The target, a MIP18 family-like domain-containing protein from unclassified Candidatus Omnitrophota, has this sequence, possibly one domain of the protein: MPTREEVIEAVKQVYDPEIPVNVYDLGLIYEINVQGQKVVLKMTLTSQGCPSARELPDMVRTRIAVLPNVQDVDVQLVWDPAWNPSMISPQGKQILKLEDEY

The starting binder is a 119-residue nanobody: QVQLQESGGGLVQAGGSLRLSCAASGSISSIYSLGWYRQAPGKLRELVAAIYGSGITFYADSVKGRFTISRDNAKNTVYLQMNSLKAEDTAVYYCNALRIRRDELYNYWGQGTQVTVSS

Modelled complex:
């Protein structure tokens, strides 16, 4: 049975094609549900219009699928809520040095 | 508004080195995360290296130990030193500058420079 932590570490290997942050720390992963040997994951994209980003769900699915004891991966692309930069994790914000310049 | 222009690409034999430069038309500072991406024919654009506003660097596994990203804020320039080049490094390399602020994303791209590694 895969652990949630193993799934998170696998997802952290996938980077956004336009923002230099992995998809987990970027805040694109809305849900991770481990159901025995099945992983169900809900995620979004930073925008609907980037063709390269539309391959991200498959990249995520592939990285999870190679984990030990995973037999099925269901990656669901969702658009609600819409992603915004406030969803970036504390670690992602620290790395990017997000500050108010005004 | 930031405009970016890459240079330093070209044809090089495997095992060789190139240094890519990316000149910015506006001031870049530590609030920008700077990166190099590449796209080979028929492949998706992928992150190669980044230097974040924090000073932390990132390298894709395929280039660790061979590539070095650096920035020179006085010259408004970001560099990618590429050593021990391999045929699989052949791609168009794009410079990127990113700032995320509150609910706004400011993402700037160069036009790309071709790197071709021959055997």
């Amino acid at each position: 049975m895969p652990t949630r932590e193993e799934v998170i570490e696998a997802v952290k290997q996938v980077y956004d094609p336009e923002i230099p942050v992995n998809v987990y720390d970027l805040g694109l992963i809305y849900e991770i549900n481990v159901q025995g040997q099945k992983v169900v994951l809900k995620m979004t994209l930073t925008s609907q219009g980037c063709p390269s980003a539309r391959e991200l769900p498959d990249m995520v699915r592939t990285r999870i699928a190679v984990l030990p004891n995973v037999q099925d991966v269901d990656v669901q692309l969702v658009w609600d809520p819409a992603w915004n930069p406030s969803m970036i994790s504390p670690q992602g914000k620290q790395i990017l040095k997000l500050e108010d310049e005004y | 508004q930031v405009q970016l222009q890459e240079s330093g690409g070209g044809l090089v034999q495997a095992g060789g080195s190139l240094r890519l430069s990316c000149a910015a038309s506006g001031s870049i500072s530590s609030i920008y995360s700077l990166g190099w991406y590449r796209q080979a024919p028929g492949k998706l654009r992928e992150l190669v290296a980044a230097i974040y506003g924090s000073g932390i660097t990132f390298y894709a596994d395929s280039v660790k130990g061979r590539f070095t990203i650096s920035r020179d804020n006085a010259k408004n320039t970001v560099y990618l030193q590429m050593n021990s080049l391999k045929a699989e490094d052949t791609a168009v390399y794009y410079c990127n500058a990113l700032r995320i602020r509150r609910d706004e994303l400011y993402n700037y791209w160069g036009q790309g420079t071709q790197v071709t590694v021959s055997s």

The site spans a target loop from Tyr15 to Val21, a patch around Trp83 and Pro85, the helix end and loop from Ile95 to Leu98, and helical Ser52 and Glu55. Both the nanobody's framework and its binding loops (CDRs) take part. Numbering is sequential along each chain rather than by an antibody scheme, and residues belong to the binder unless marked as the target's.

All complexes here are computer models, and the outcomes are predicted from them, not measured. Each candidate is compared with the reference, the best design so far.

What does Ser33Ala + Ile56Asp do to the starting design? Ser33 in CDR1 grazes target Leu96, and Ile56 in CDR2 has no lasting contact.

Prediction: The candidate ranks better and becomes the reference. Ala33 brushes target Pro20 and Leu96, Asp56 stays free, and framework Arg45 gains a hydrogen bond from its backbone to target Ser52. A methyl group may suit these nonpolar neighbors better than a hydroxyl, but neither edit is tested alone.

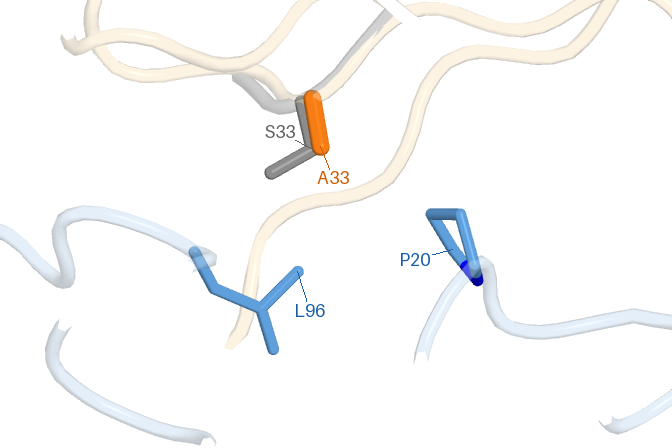
Ser33Ala beside target Pro20 and Leu96, with the old side chain gray, the new one orange and target residues blue. Here and below, any dashes link polar atoms that lie close in one sampled model; only those that persist from model to model count as bonds in the text.

How does Ala33Ile fare? The alanine lightly touches target Pro20 and Leu96.

Prediction: It ranks worse. Ile33 packs against both residues, and Ser54 and Asp56 pick up contacts with target Lys97, but Asn107 loses its hydrogen bond to the backbone of target Glu18. The branched side chain may nudge the binder out of position, at a cost the added contacts do not repay.

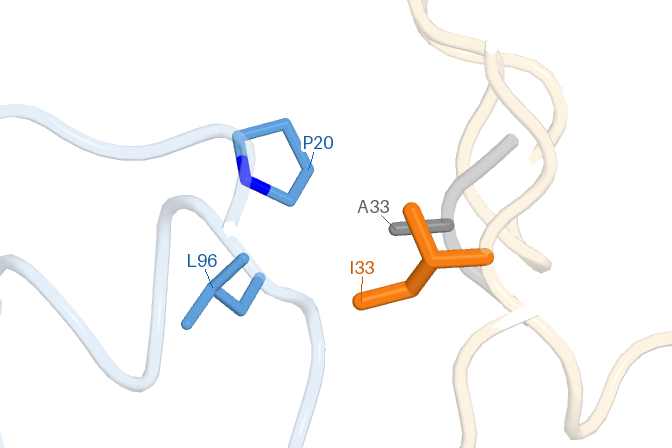
Ala33Ile near target Pro20 and Leu96.

What follows from Ala50Thr + Asp103Val? Ala50 in CDR2 rests on target Pro20, while Asp103 in CDR3 lies against target Ser86 and hydrogen-bonds to its backbone.

Prediction: This pair comes out far behind, with no reliable binding arrangement. Threonine may crowd the proline, and valine cannot form a side-chain hydrogen bond. Either could contribute.

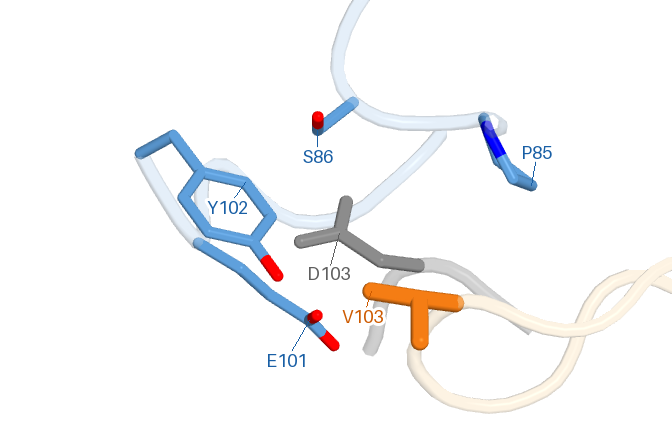
Asp103Val with target Pro85, Ser86, Glu101 and Tyr102.

What about Gly53Thr + Leu98Val + Arg102Tyr + Asn107Ser? Gly53 in CDR2 skims target Lys97. In CDR3, Leu98 packs against target Ile19 and Leu96, Arg102 grazes target Tyr102, and Asn107 hydrogen-bonds to the backbone of target Glu18.

Prediction: The set scores far below the reference, and its placement is uncertain. Shorter side chains at 98 and 107 might fail to reach their partners, although the four edits cannot be separated.

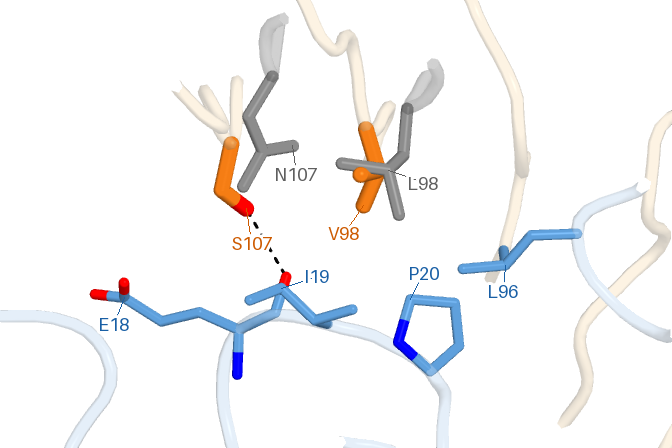
Leu98Val + Asn107Ser among target Glu18, Ile19, Pro20 and Leu96.

What is the effect of Tyr32Asn? This CDR1 tyrosine makes no consistent contact with the target.

Prediction: The edit is predicted to strengthen binding and is carried forward. Asn32 nestles against target Leu96 and hydrogen-bonds to its backbone. Ser54 gains packing and hydrogen bonding with target Ile95, while Arg45 loses its bond to target Ser52 and Tyr52 its packing on target Pro20. The compact amide seems to help CDR1 and CDR2 engage the exposed backbone at this helix end.

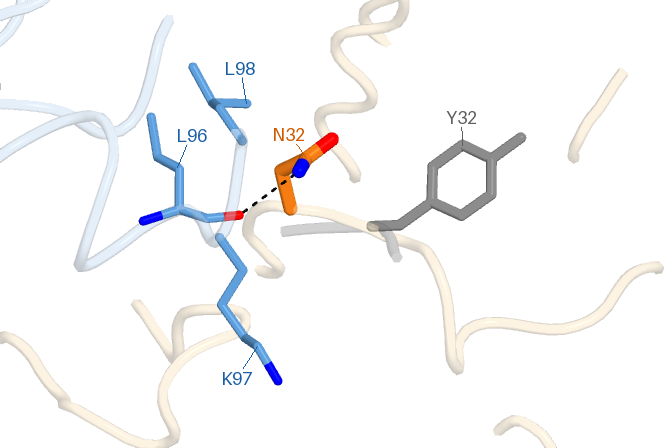
Tyr32Asn alongside target Leu96, Lys97 and Leu98.

Where does Tyr52Trp + Ser54Met + Phe58Met + Ile100Lys land? In CDR2, Tyr52 hydrogen-bonds to the backbone of target Pro20 and leans on target Ile95, Ser54 packs and hydrogen-bonds with that isoleucine, and Phe58 meets target Tyr15. Ile100 in CDR3 touches target Leu98.

Prediction: It ranks far worse, and no dependable complex emerges. The edits remove hydrogen-bonding hydroxyls, replace an aromatic ring and put a charge beside a leucine, any of which could matter.

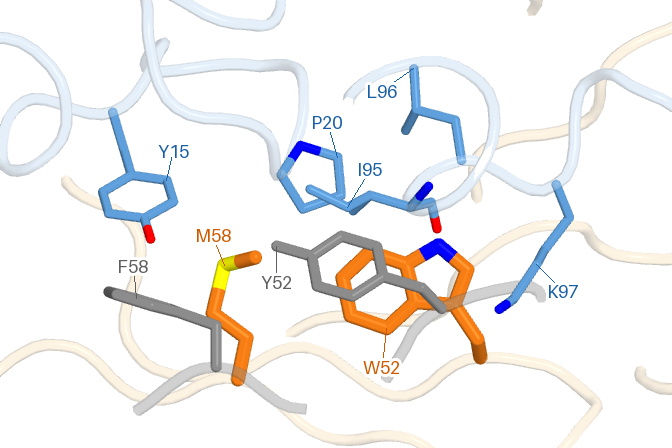
Tyr52Trp + Phe58Met with target Tyr15, Pro20, Ile95 and Leu96.

How does Asn32Tyr + Tyr52His + Phe58Glu + Asp103Gly compare? Asn32 and Tyr52 bond to the target backbone at Leu96 and Pro20, respectively. Phe58 lies on target Tyr15, and Asp103 brushes target Pro85 and Ser86.

Prediction: The candidate falls far behind, without a trustworthy pose. It undoes the favorable edit at 32, and may also suffer from histidine's shorter reach or from a charge replacing the ring at 58.

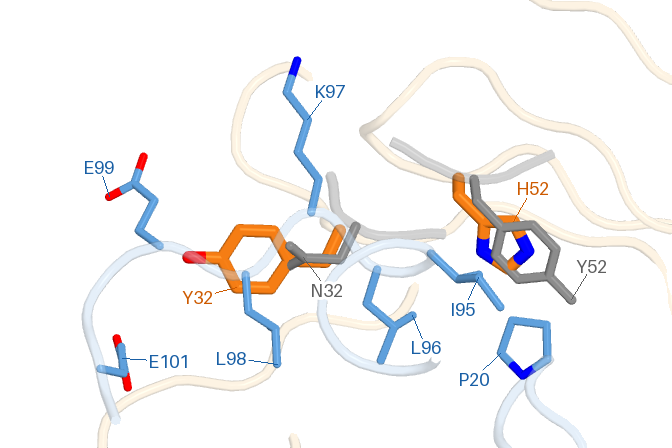
Asn32Tyr + Tyr52His near target Pro20, Ile95, Leu96 and Lys97.

What does Asp103Leu do alone? The aspartate has only glancing contact with target Pro85 and Ser86.

Prediction: It ranks about the same, so the reference stays. Leu103 packs against target Pro85, but this added nonpolar contact brings no evident advantage.

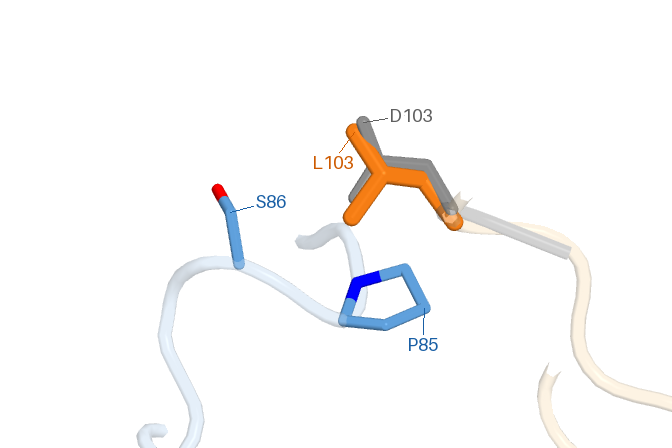
Asp103Leu beside target Pro85 and Ser86.

And Asp103Thr? The same lightly touching aspartate gives way to a small, uncharged polar residue.

Prediction: The two designs come out roughly level, and Asp103 remains. Thr103 just reaches target Pro85. In this reference, the position appears to contribute little.

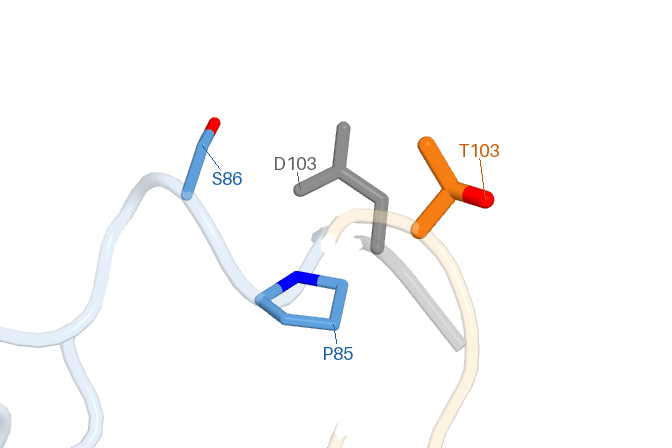
Asp103Thr beside target Pro85 and Ser86.

What happens with Leu98Phe? In the current reference, this CDR3 leucine sits against target Ile19 and Pro20.

Prediction: The candidate scores above the reference and replaces it. Phe98 keeps those partners and reaches target Leu96, plausibly filling the hydrophobic space between the target segments. Ala33 packs against target Pro20, and Arg45 gains a hydrogen bond to the backbone of target Pro17 and a salt bridge with target Glu18. Leu105 loses contact with target Ile19.

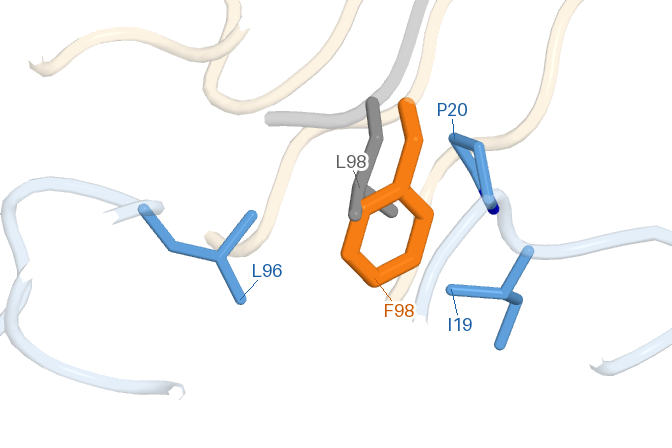
Leu98Phe among target Ile19, Pro20 and Leu96.

What comes of Ala50Leu + Tyr52Ile + Asp56Ile + Leu105Tyr? Ala50 grazes target Pro20, Tyr52 bonds to that proline's backbone, and both Tyr52 and Asp56 contact target Ile95. Leu105 in CDR3 rests on target Trp83.

Prediction: The combination ranks far worse and yields no convincing placement. Isoleucine cannot supply the tyrosine's hydrogen bond, and bulk at 50 or 105 may crowd the interface, but no single cause is isolated.

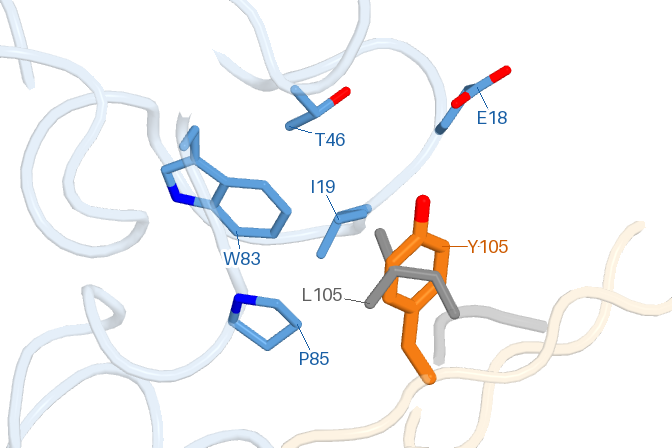
Leu105Tyr with target Glu18, Ile19, Trp83 and Pro85.

How does Asp103Leu behave with Phe98 in place? Asp103 now hydrogen-bonds with target Tyr102.

Prediction: Here the edit is expected to weaken binding. Leu103 and Leu105 pack against target Pro85, but the bonding to target Tyr102 disappears, as does Asp56's contact with target Ile95. A previously neutral edit probably costs more once the old residue has a polar partner.

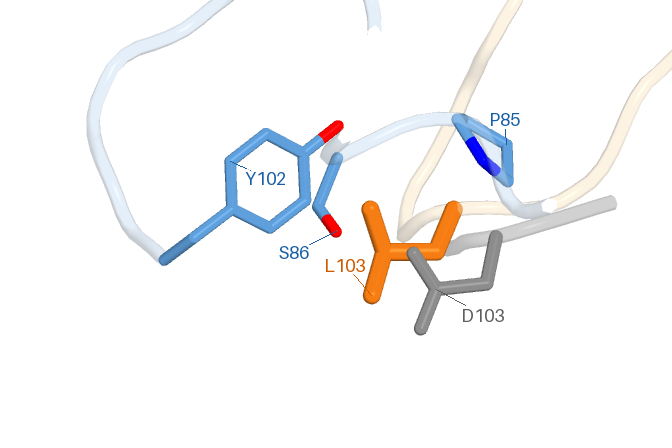
Asp103Leu near target Pro85, Ser86 and Tyr102.

What does Ala33His bring? The alanine's methyl group sits against target Pro20.

Prediction: Histidine comes out far behind, and the binder cannot be placed reliably. As with isoleucine, size is a likely problem, and a polar ring may be especially awkward in this nonpolar spot.

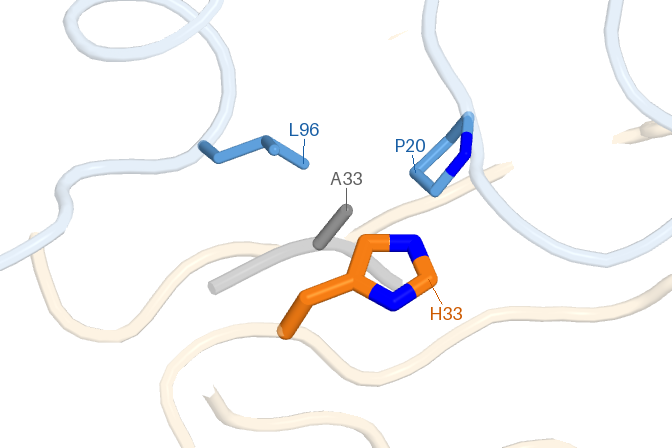
Ala33His next to target Pro20 and Leu96.

How does Asn32Tyr + Ala33Ser + Phe58Glu + Asp103Gly perform? Asn32 bonds to the backbone of target Leu96, Ala33 and Phe58 pack against target Pro20 and Tyr15, respectively, and Asp103 bonds with target Tyr102.

Prediction: It scores far below the reference, with no well-defined pose. Tyr52 is intact this time, so the combined changes at these other contacts appear sufficient to unsettle the complex.

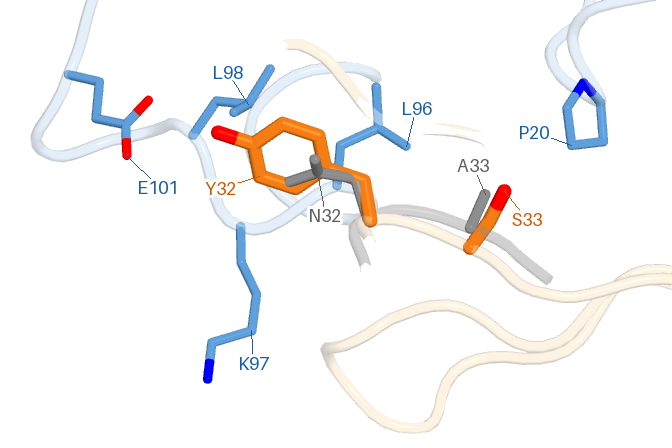
Asn32Tyr + Ala33Ser, laid onto the earlier design's pose, with target Pro20, Leu96, Lys97 and Leu98.

What is the result of Gly53Ala + Phe98Leu + Leu105Ala + Asn107Thr? Gly53 shares a backbone hydrogen bond with target Ile95. Phe98 contacts target Ile19, Pro20 and Leu96, Leu105 meets target Trp83, and Asn107 skims target Glu18 and Ile19.

Prediction: The candidate comes out ahead and is the new reference. Ala53 keeps the backbone bond and adds packing against target Lys97. Leu98 touches target Ile19 and Leu96, Ala105 still reaches target Trp83, and Thr107 stays in light contact. Asp103 loses a hydrogen bond to target Tyr102. The contacts do not clearly explain the gain, and it does not show that leucine alone beats phenylalanine.

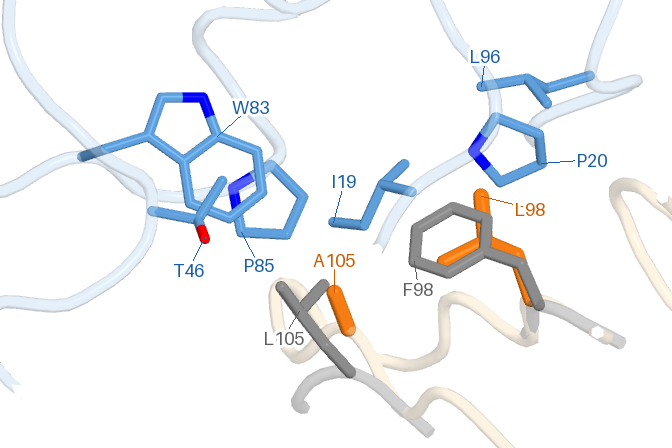
Phe98Leu + Leu105Ala with target Ile19, Pro20, Trp83 and Leu96.

What does Tyr52Ser change? The tyrosine lies along target Ile95 and hydrogen-bonds to the backbone of target Pro20.

Prediction: This single edit ranks far worse. Ser52 contacts target Ile95 and bonds to its backbone, leaving the proline behind. Arg45 loses its links to target Pro17 and Glu18, and Ala53 its backbone bond to target Ile95. A hydroxyl alone seems insufficient without the ring that carries it across to the other target segment.

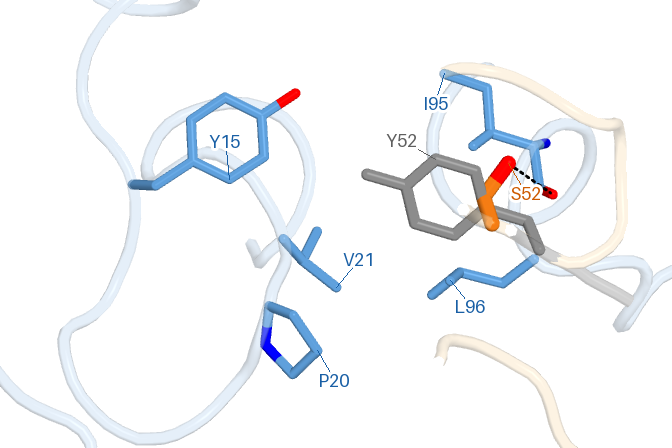
Tyr52Ser with target Tyr15, Pro20, Val21 and Ile95.

How does Ala33Tyr turn out? In this reference, the alanine is in faint contact with target Pro20 and Leu96.

Prediction: Tyrosine scores far below alanine and gives no credible complex. Together with isoleucine and histidine, it suggests that light contact here does not mean there is room to spare.

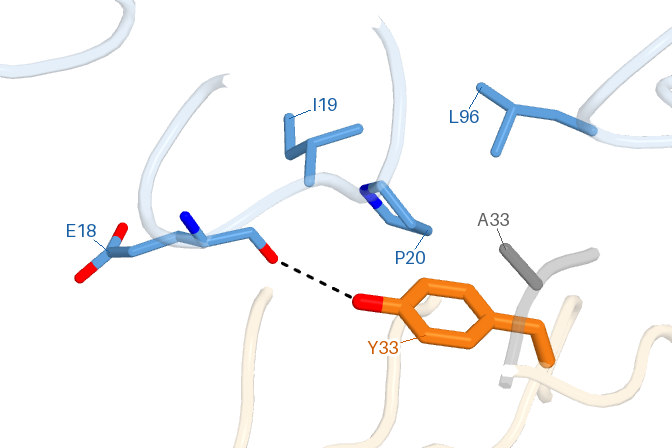
Ala33Tyr near target Glu18, Ile19, Pro20 and Leu96.

The best design overall carries Tyr32Asn + Ser33Ala + Gly53Ala + Ile56Asp + Leu105Ala + Asn107Thr. It ranks far better than the start, and its interface is predicted with confidence.

Its sequence is: QVQLQESGGGLVQAGGSLRLSCAASGSISSINALGWYRQAPGKLRELVAAIYASGDTFYADSVKGRFTISRDNAKNTVYLQMNSLKAEDTAVYYCNALRIRRDEAYTYWGQGTQVTVSS

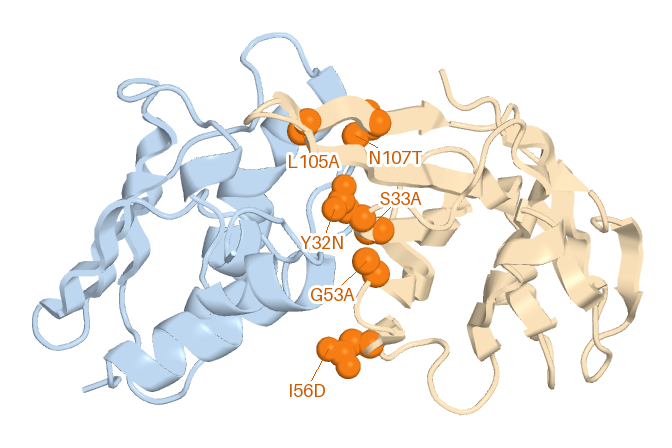
The whole final complex, with the target pale blue, the binder pale orange and side chains that differ from the start as orange spheres.

The predictions favor a binder that grips both the target's Tyr15 to Val21 loop and its Ile95 to Leu98 stretch, largely through backbone hydrogen bonds and hydrophobic packing. The clearest preferences are a compact amide at 32 for the backbone of target Leu96, alanine at 33, and tyrosine at 52 to span target Pro20 and Ile95. Position 98 suits leucine or phenylalanine against target Ile19 and Leu96.

Other contacts in the best model have not been tested one by one. Small Ala53 and Ser54 bond to target Ile95, aromatic Phe58 meets target Tyr15, and nonpolar Ile100 and Ala105 cover the target's Pro85 and Trp83 patch. Tyr37, Leu47, Asn96 and Trp109 line the target loop, while positively charged Arg45 pairs with target Glu18.

The predictions argue against bulk at 33, shortening Tyr52 to serine, and trading a hydrogen bond at 103 for nonpolar packing. With less certainty, because these edits appear only in combinations, they also discourage enlarging Ala50 or replacing the ring of Phe58.